The target is methylmalonyl-CoA epimerase from a candidate division TA06 bacterium, possibly one domain of the full protein. Enzymes of this family interconvert the two mirror-image forms of methylmalonyl-CoA at one carbon. The chain used here, numbered from its first residue, is: MIREMDHIGIAVENIEKAIETYTRLFGVTVDHREELSERSLEVAFLKVGDVMLELICPTSEESIVHKFLENKGEGLHHLCFKTDNVEETVQELKNQSFRLAQMPAKGAHGRIVAFLHPRDCHGVLIELAQEA

The site combines charge with greasy patches. Helices supply R39, I64, K67, K94 and P118; strands supply A105 and K106; loops supply E62, S63, F98 to P104 and H117. Positive side chains are plentiful, and the 98–104 loop offers exposed backbone as well as nonpolar surface.

The binder is a nanobody, a single antibody domain of 124 residues, numbered straight along the chain and not by an antibody scheme. The starting design is: QVKLEESGGGSVQTGGSLRLTCAASGRTSSIGAMGWFRQAPGKEREFVSGIIIADGFAGYADSVKGRFTISRDNAKNTVDLQMNSLKPEDTAIYYCAALDFPGVSDEPDLYDYWGQGTQVTVSS

Predicted complex (target, then binder):
């Protein structure tokens, strides 16, 4: 079951510049940073009230976010929602004709994640995340 | 337009190994992920494994985890499936497929391009 929003993902070309911009804009500090070396990604989390922003930056041209930036530039990348059990939620959504762009797999923070295909979500990339 | 060609199929005894290769040609820069599906007689096409072309992130069906390994060679535009510890239930036509999205999907109708298939037969 989908419970609540976990975070909003924002694709950026330079993570240090993006951190400076958003921490100044919202008057917050970086909550957490992580490098996903196997995915060629660096992420930074900023908590703004009850909403978490995830800044996503490629660390090489082999990143899927690098291709996103080439095609669409910086901007909103995905919305992530929490679920108690990603496998059960995905099965229920498949029964409702939602297709997975990414079947359940390990994501950041040791979580299990899946992605719905944006064609089934009016062009929005939806991530589902289960705590490890 | 993308064209996919499979090779490496054949017959092997239980416990044996085979290596399948899928070669992509044409407008390969649009490919986000490639994968393998298989279809046994009288059954639906089922997901086997997939790999994201950009970063090499791989996924597997539960029935093949630990036995099959997918890899890609971006210089050659190929994806390989190393199949070890083969069982009679792995007997099927194996199809290569490509998807314009960089995700490992088990949904066959999301894949835009398909190969002709290669037969894998595992005898007891």
């Amino acid at each position: 079951m989908i419970r609540e929003m976990d975070h909003i993902g924002i694709a950026v070309e330079n993570i240090e510049k993006a951190i400076e911009t958003y921490t100044r804009l919202f008057g917050v500090t970086v909550d957490h940073r992580e490098e996903l070396s196997e995915r060629s990604l660096e992420v930074a989390f900023l908590k703004v009230g009850d909403v978490m922003l995830e800044l996503i930056c490629p660390t090489s041209e082999e990143s899927i976010v690098h291709k996103f930036l080439e095609n669409k530039g910086e901007g909103l990348h995905h919305l992530c929602f929490k679920t108690d059990n990603v496998e059960e939620t995905v099965q229920e959504l498949k029964n409702q004709s939602f297709r997975l762009a990414q079947m359940p797999a390990k994501g950041a923070h040791g979580r299990i994640v899946a992605f719905l295909h944006p064609r089934d979500c009016h062009g929005v990339l939806i991530e589902l995340a289960q705590e490890a | 337009q993308v064209k996919l060609e499979e090779s490496g199929g054949g017959s092997v005894q239980t416990g044996g190994s085979l290596r399948l290769t899928c070669a992509a040609s044409g407008r390969t820069s649009s490919i986000g992920a490639m994968g393998w599906f298989r279809q046994a007689p009288g059954k639906e096409r089922e997901f086997v494994s997939g790999i994201i072309i950009a970063d090499g992130f791989a996924g597997y069906a539960d029935s093949v985890k630990g036995r099959f390994t997918i890899s890609r060679d971006n210089a050659k535009n190929t994806v390989d499936l190393q199949m070890n510890s083969l069982k009679p239930e792995d007997t099927a036509i194996y199809y290569c497929a490509a998807l314009d999205f960089p995700g490992v999907s088990d949904e066959p109708d999301l894949y835009d391009y398909w190969g002709q298939g290669t037969q894998v037969t595992v005898s007891s």

In this starting model, the third binding loop (CDR3) does most of the work. Its F101, P102, V104 and L110 make nonpolar contacts, S105 hydrogen-bonds to the target's L100 backbone, and D106 and E107 pair with the target's K94. From CDR2, D55 pairs with R39. Structures and outcomes alike are computed, read from predicted complexes and the confidence in their interfaces; nothing here is measured.

## Mutant 1: D55V

The edit swaps a charged CDR2 side chain for a nonpolar one. In the current lead, the starting design, binder D55 forms a salt bridge with target R39, and its backbone hydrogen-bonds with the backbone of E62.

Should D55V be adopted, the target will be held much more weakly, according to the prediction. The lead stays. The model finds no placement it trusts, so V55 has no contacts worth reading. The likely reason is that valine has no charge to offer R39.

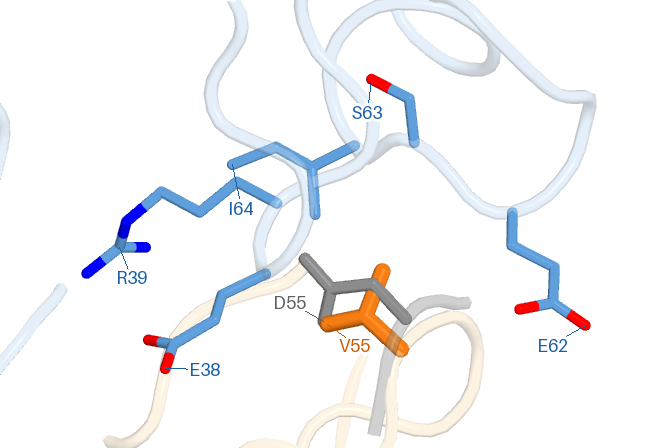
Close-up of D55V, with the old side chain gray, the new one orange, and target residues E38, R39, E62, S63 and I64 blue. Throughout, dashed lines are the polar contacts of just the one model drawn; the description keeps to bonds found in a majority of the models.

## Mutant 2: F101H and L110I

Both edits are in CDR3. Binder F101 lies against target A101, P118 and L125, while L110 rests on R99 and H117. The first edit puts a more polar ring in place of phenylalanine; the second only reshapes a nonpolar side chain.

Under the F101H and L110I variant, interaction with the target is predicted to be disfavoured. The lead stays. H101 keeps A101 and L125 but loses P118, whereas I110 keeps both of its partners. The more polar ring may suit this greasy pocket less well, though the pair is tested together and neither edit can be blamed alone.

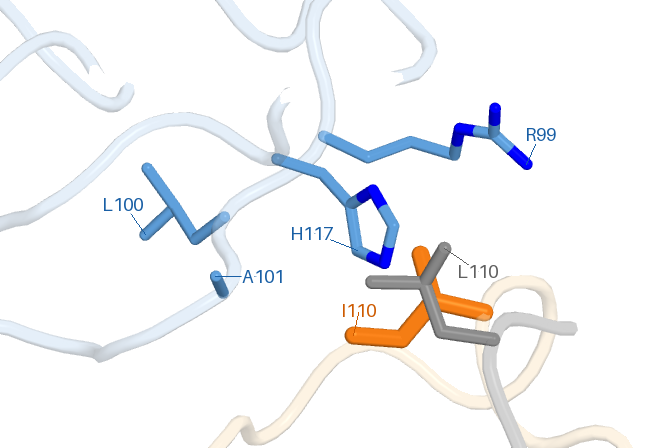
Close-up of L110I, with target residues R99, L100, A101 and H117.

## Mutant 3: D55N and S105G

Position 55 is edited again, this time to a neutral side chain close to aspartate in size. S105G also removes a CDR3 side chain that hydrogen-bonds to the backbone of target L100 and touches A101. D55 still has its R39 salt bridge and its E62 backbone bond in the lead.

The likely effect of D55N with S105G is that binding gets much weaker, as the model computes it. The lead stays. Again no trustworthy pose emerges, so the new contacts are unknown. Asparagine keeps the size but not the charge, and glycine has no side chain to bond with; either loss could contribute, and this mutant cannot separate them.

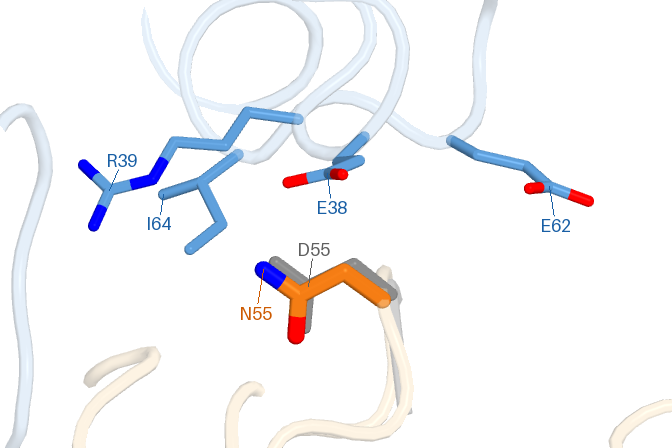
Close-up of D55N, with target residues E38, R39, E62 and I64.

## Mutant 4: D55T, F57L, G103F and L110I

Four edits arrive together. D55 has the contacts described above. F57, in CDR2, lies on target R39 and A105. G103, in CDR3, comes only slightly near A101 and Q102. L110 rests on R99 and H117.

For the D55T, F57L, G103F and L110I variant, the interface with the target is predicted to bind far worse. The lead stays. The whole binder shifts: T55 now sits against E38, L57 against K106, and I110 against A101. F103 gains a broad set of neighbours (I64, A101, Q102 and F115), while F101 leaves its old pocket for I64 and K67. A large ring where glycine was may help push the loop out of place, but with four edits that remains a guess. More contact, at any rate, does not mean a better prediction.

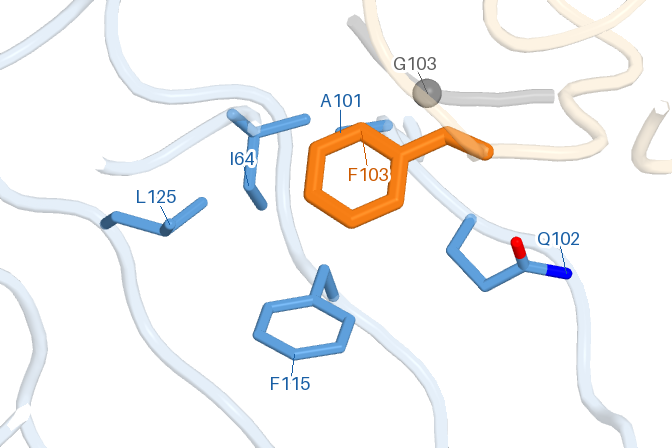
Close-up of G103F, with target residues I64, A101, Q102, F115 and L125.

## Mutant 5: F101I and L110I

This mutant shares L110I with mutant 2 but places isoleucine at 101. In the lead, F101 touches A101, P118 and L125, and L110 touches R99 and H117.

Should F101I and L110I be adopted, the target will be held more tightly, the model predicts. Both edits are carried forward into a new lead. I101 sits on A101 and H117, and I110 keeps R99 and H117. The E62 backbone bond at D55 disappears, evidently without spoiling the result. Since mutant 2 differs only at position 101, isoleucine is favoured over histidine there, which fits a nonpolar pocket. Whether it also beats phenylalanine on its own is not shown.

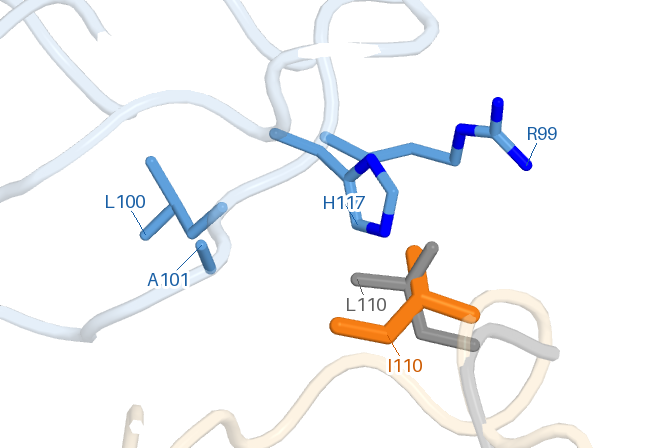
Close-up of L110I, with target residues R99, L100, A101 and H117.

## Mutant 6: D109S

D109 sits near the end of CDR3 and just reaches target R99. Serine is smaller and uncharged.

Under the D109S variant, interaction with the target is predicted to be essentially unaffected. The lead keeps D109. S109 touches R99 as lightly as before, and the backbone bond between D55 and E62 returns without any visible benefit. The aspartate's charge seems to contribute little here, probably because its contact with R99 is so slight.

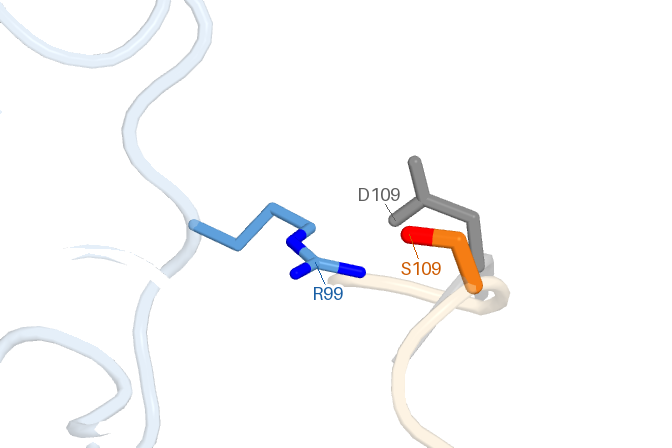
Close-up of D109S, with target residue R99.

## Mutant 7: S29Y

S29 is in CDR1, at the edge of the interface. Its backbone, not its side chain, hydrogen-bonds to target K67. The edit adds a large aromatic side chain.

The likely effect of S29Y is that binding gets neither stronger nor weaker, on the computed evidence. The lead keeps S29. Y29 retains the backbone bond to K67, and the neighbouring I31 backbone gains one too. The old contact doesn't depend on the side chain, which may be why changing it matters so little.

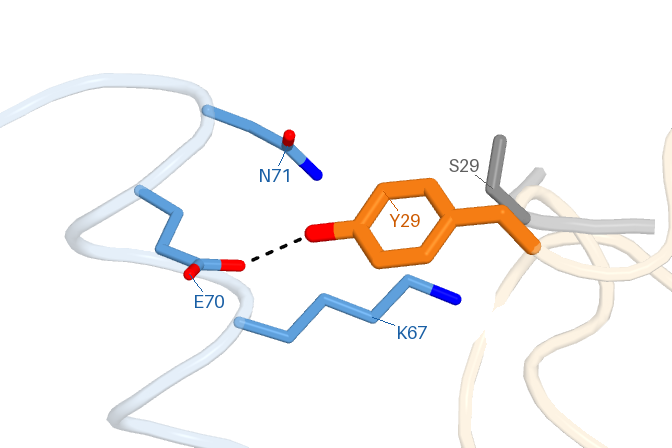
Close-up of S29Y, with target residues K67, E70 and N71.

## Mutant 8: A33S, I101F, V104I and I110L

Two edits restore the starting residues at 101 and 110. The others are A33S, at a CDR1 position with no steady target contact, and V104I, at a CDR3 residue whose backbone bonds to target Q102 and M103. In the lead, I101 touches A101 and H117, and I110 touches R99 and H117.

For the A33S, I101F, V104I and I110L variant, the interface with the target is expected to bind worse. The lead stays. F101 returns to A101, P118 and L125, L110 keeps its partners, and I104 even adds a backbone bond with A101. Binder D112, however, loses a salt bridge with target R119. The result agrees with mutant 5 in favouring the isoleucine pair, but the two extra edits blur the comparison.

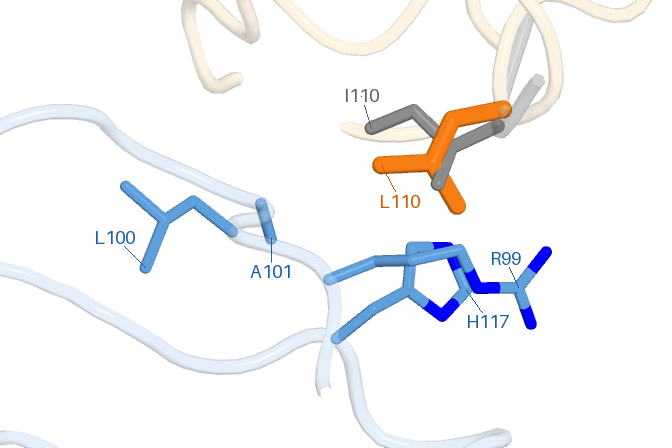
Close-up of I110L, with target residues R99, L100, A101 and H117.

## Mutant 9: D109Y

Position 109 is edited again, now to a large aromatic residue. D109 still makes only a slight contact with R99.

Should D109Y be adopted, the target will be held much more weakly, by the model's estimate. The lead stays. No dependable pose is found. Serine is tolerated here, so losing the charge is unlikely to be the whole problem; tyrosine's bulk is the likelier one.

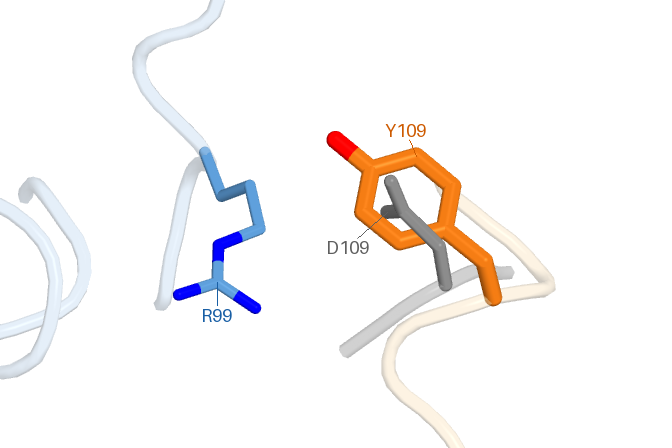
Close-up of D109Y, with target residue R99.

## Mutant 10: L99Q

L99 opens the contact stretch of CDR3 but has no steady target contact of its own. Glutamine is of similar size and can hydrogen-bond.

Under the L99Q variant, interaction with the target is predicted to be favoured. The edit is carried forward into a new lead. The Q99 side chain hydrogen-bonds to the backbone of target A101, and nearby I101 gains contact with P118. Since this edit stands alone, the gain belongs to it: a polar side chain probably finds a partner that leucine could not use.

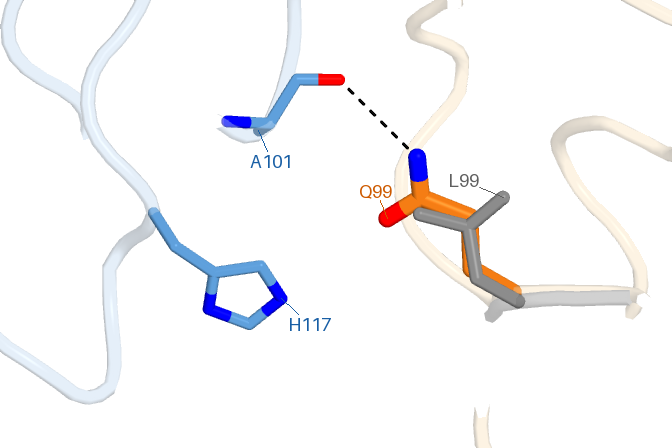
Close-up of L99Q, with target residues A101 and H117.

## Mutant 11: G59N, E107Q, I110S and D112N

Four edits come together. G59, in CDR2, only grazes target M103. E107 pairs with K94 and also lies on R99 and L100. I110 rests on R99 and H117. D112 forms a salt bridge with R119. Two negative charges and one nonpolar side chain are therefore given up.

The likely effect of G59N, E107Q, I110S and D112N is that binding gets stronger, in the model's view. All four are carried forward into a new lead. N59 hydrogen-bonds to Q102 and lies on M103. The Q107 and S110 side chains both hydrogen-bond to the L100 backbone, and Q107 stays against K94. N112 has no steady contact. The new polar bonds may outweigh the lost salt bridges, but no single edit can take the credit.

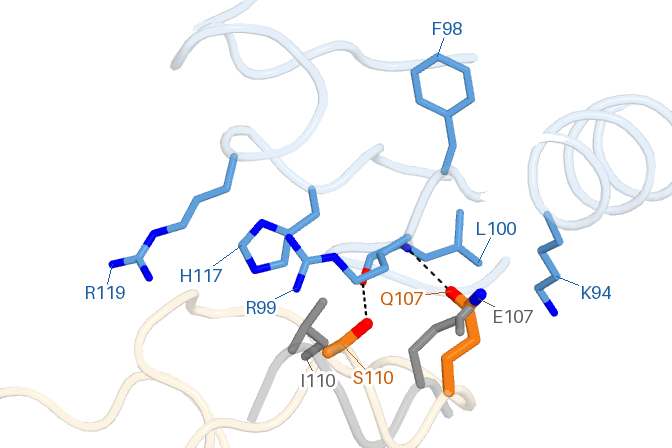
Close-up of E107Q and I110S, with target residues K94, F98, R99, L100, H117 and R119.

## Mutant 12: G103L

G103 lies in the middle of CDR3, just brushing target A101 and Q102. Leucine adds a medium-sized nonpolar side chain.

For the G103L variant, the interface with the target is predicted to bind far worse. The lead stays. The model no longer settles on a credible pose. There is probably little room for a side chain here, and this time the edit stands alone.

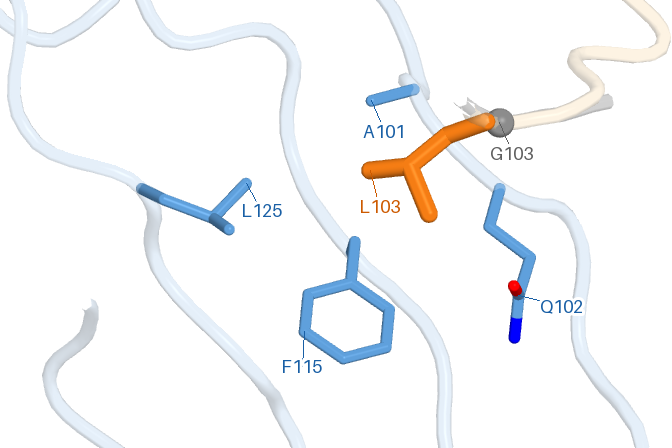
Close-up of G103L, with target residues A101, Q102, F115 and L125.

## Mutant 13: S105W

The S105 side chain hydrogen-bonds to the L100 backbone and rests against L100. Tryptophan is the largest side chain available.

Should S105W be adopted, the target will be held much more weakly, the prediction says. The lead stays. No reliable pose appears, so W105's contacts are unknown. A small polar residue in close contact is probably a poor place for so much bulk.

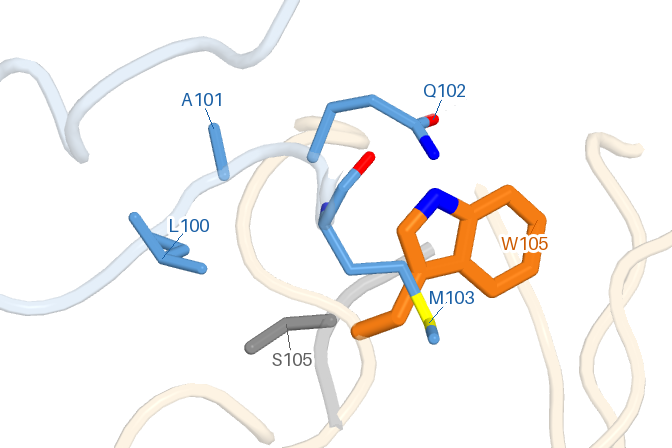
Close-up of S105W, with the variant laid onto the earlier design's pose and target residues L100, A101, Q102 and M103.

## Mutant 14: S105R and D109E

S105R places a long positive side chain where S105 bonds to L100. D109E lengthens an acidic side chain by one carbon; in the current lead, D109 touches R99 and its backbone hydrogen-bonds to that residue.

Under the S105R and D109E variant, interaction with the target is predicted to be strongly disfavoured. The lead stays. Once more there is no pose to trust. Arginine's size, and its positive charge on a site rich in positive residues, make it the likelier culprit, but the pair is not separated.

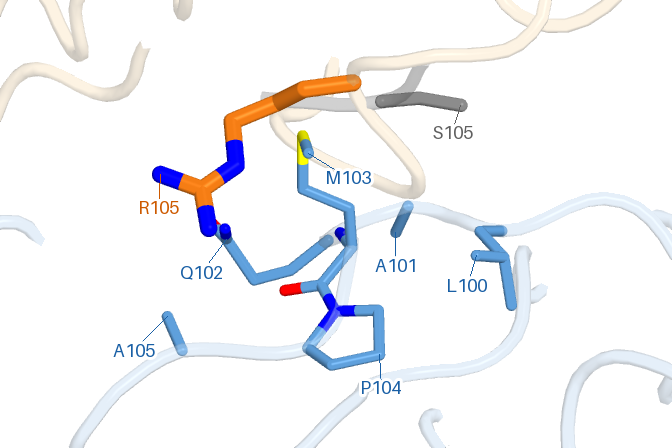
Close-up of S105R, with the variant laid onto the earlier design's pose and target residues L100, A101, Q102, M103, P104 and A105.

## Mutant 15: P102I

Binder P102 rests on target I64. Isoleucine is also nonpolar, but more flexible.

The likely effect of P102I is that binding gets weaker, as computed. The lead stays. I102 keeps I64 and adds K67, while D55 loses its packing against R39. The contacts at 102 don't explain the drop; losing proline's stiffness in the loop is one possibility.

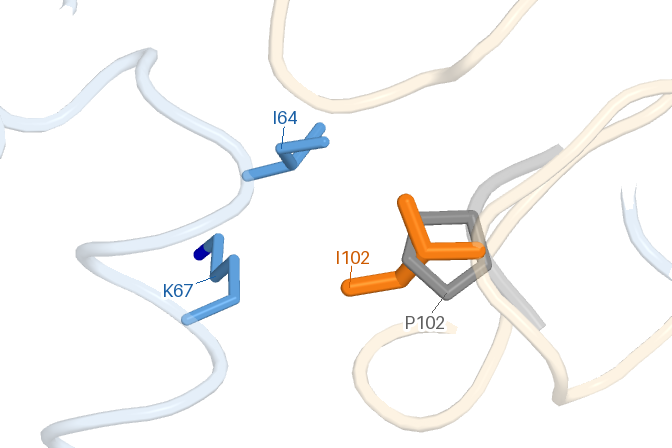
Close-up of P102I, with target residues I64 and K67.

## Mutant 16: S29D

S29 is edited again, this time to a negative side chain. In the current lead it comes only marginally near K67.

For the S29D variant, the interface with the target is predicted to bind no differently. The lead keeps S29. D29 stays just as marginal to K67, so the added charge finds no firm partner.

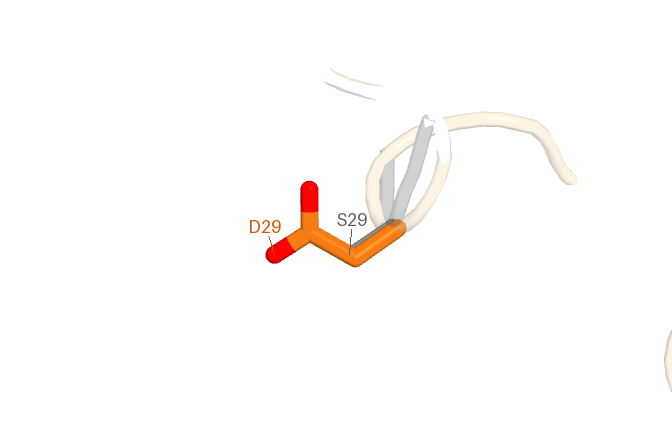
Close-up of S29D, where no target residue is close enough to be drawn.

## The final lead

The overall best is mutant 11, which carries F101I, L110S, L99Q, G59N, E107Q and D112N relative to the start. It is predicted to bind far better than the starting design, with a confident modelled interface. Its sequence is: QVKLEESGGGSVQTGGSLRLTCAASGRTSSIGAMGWFRQAPGKEREFVSGIIIADGFANYADSVKGRFTISRDNAKNTVDLQMNSLKPEDTAIYYCAAQDIPGVSDQPDSYNYWGQGTQVTVSS

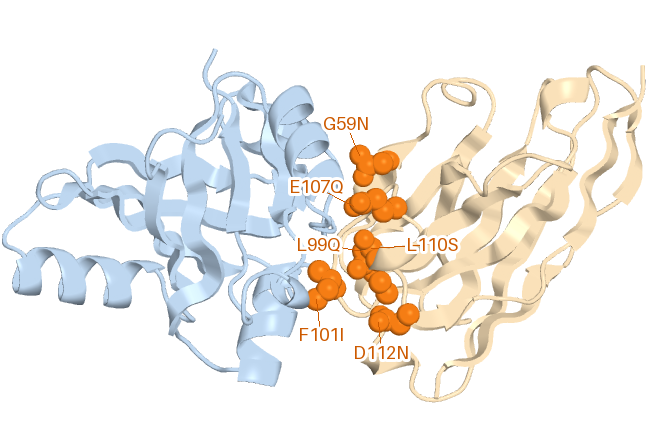
The whole final complex, with the target pale blue, the binder pale orange, and side chains that differ from the start shown as orange spheres.

## What this target wants from a binder

The predictions favour an acidic anchor at position 55, facing target R39. Valine alone fails badly there, and asparagine and threonine fail in company. The backbone bond to E62 looks dispensable, since it comes and goes without tracking the outcome.

In CDR3, the predictions favour a small hydroxyl side chain at 105, bonded to the L100 backbone; tryptophan fails alone, and glycine and arginine fail alongside other edits. Position 103 is best left as glycine, because leucine fails alone and phenylalanine fails within a group. Proline is preferred over isoleucine at 102, against I64. Position 101 suits a nonpolar side chain, with isoleucine favoured over histidine and probably over phenylalanine.

Polar side chains that reach exposed loop backbone are worth having. Glutamine at 99 shows this by itself; glutamine at 107 and serine at 110 fit the same idea, as does asparagine at 59 through its bond to Q102, but those three are only tested together. D106 still pairs with K94 in the final model, so one acid facing that lysine may be enough.

Position 109 accepts aspartate or serine but not tyrosine, and position 29 tolerates serine, tyrosine or aspartate with little consequence. The main things to avoid are bulk at 103, 105 and 109 and the loss of the charge at 55.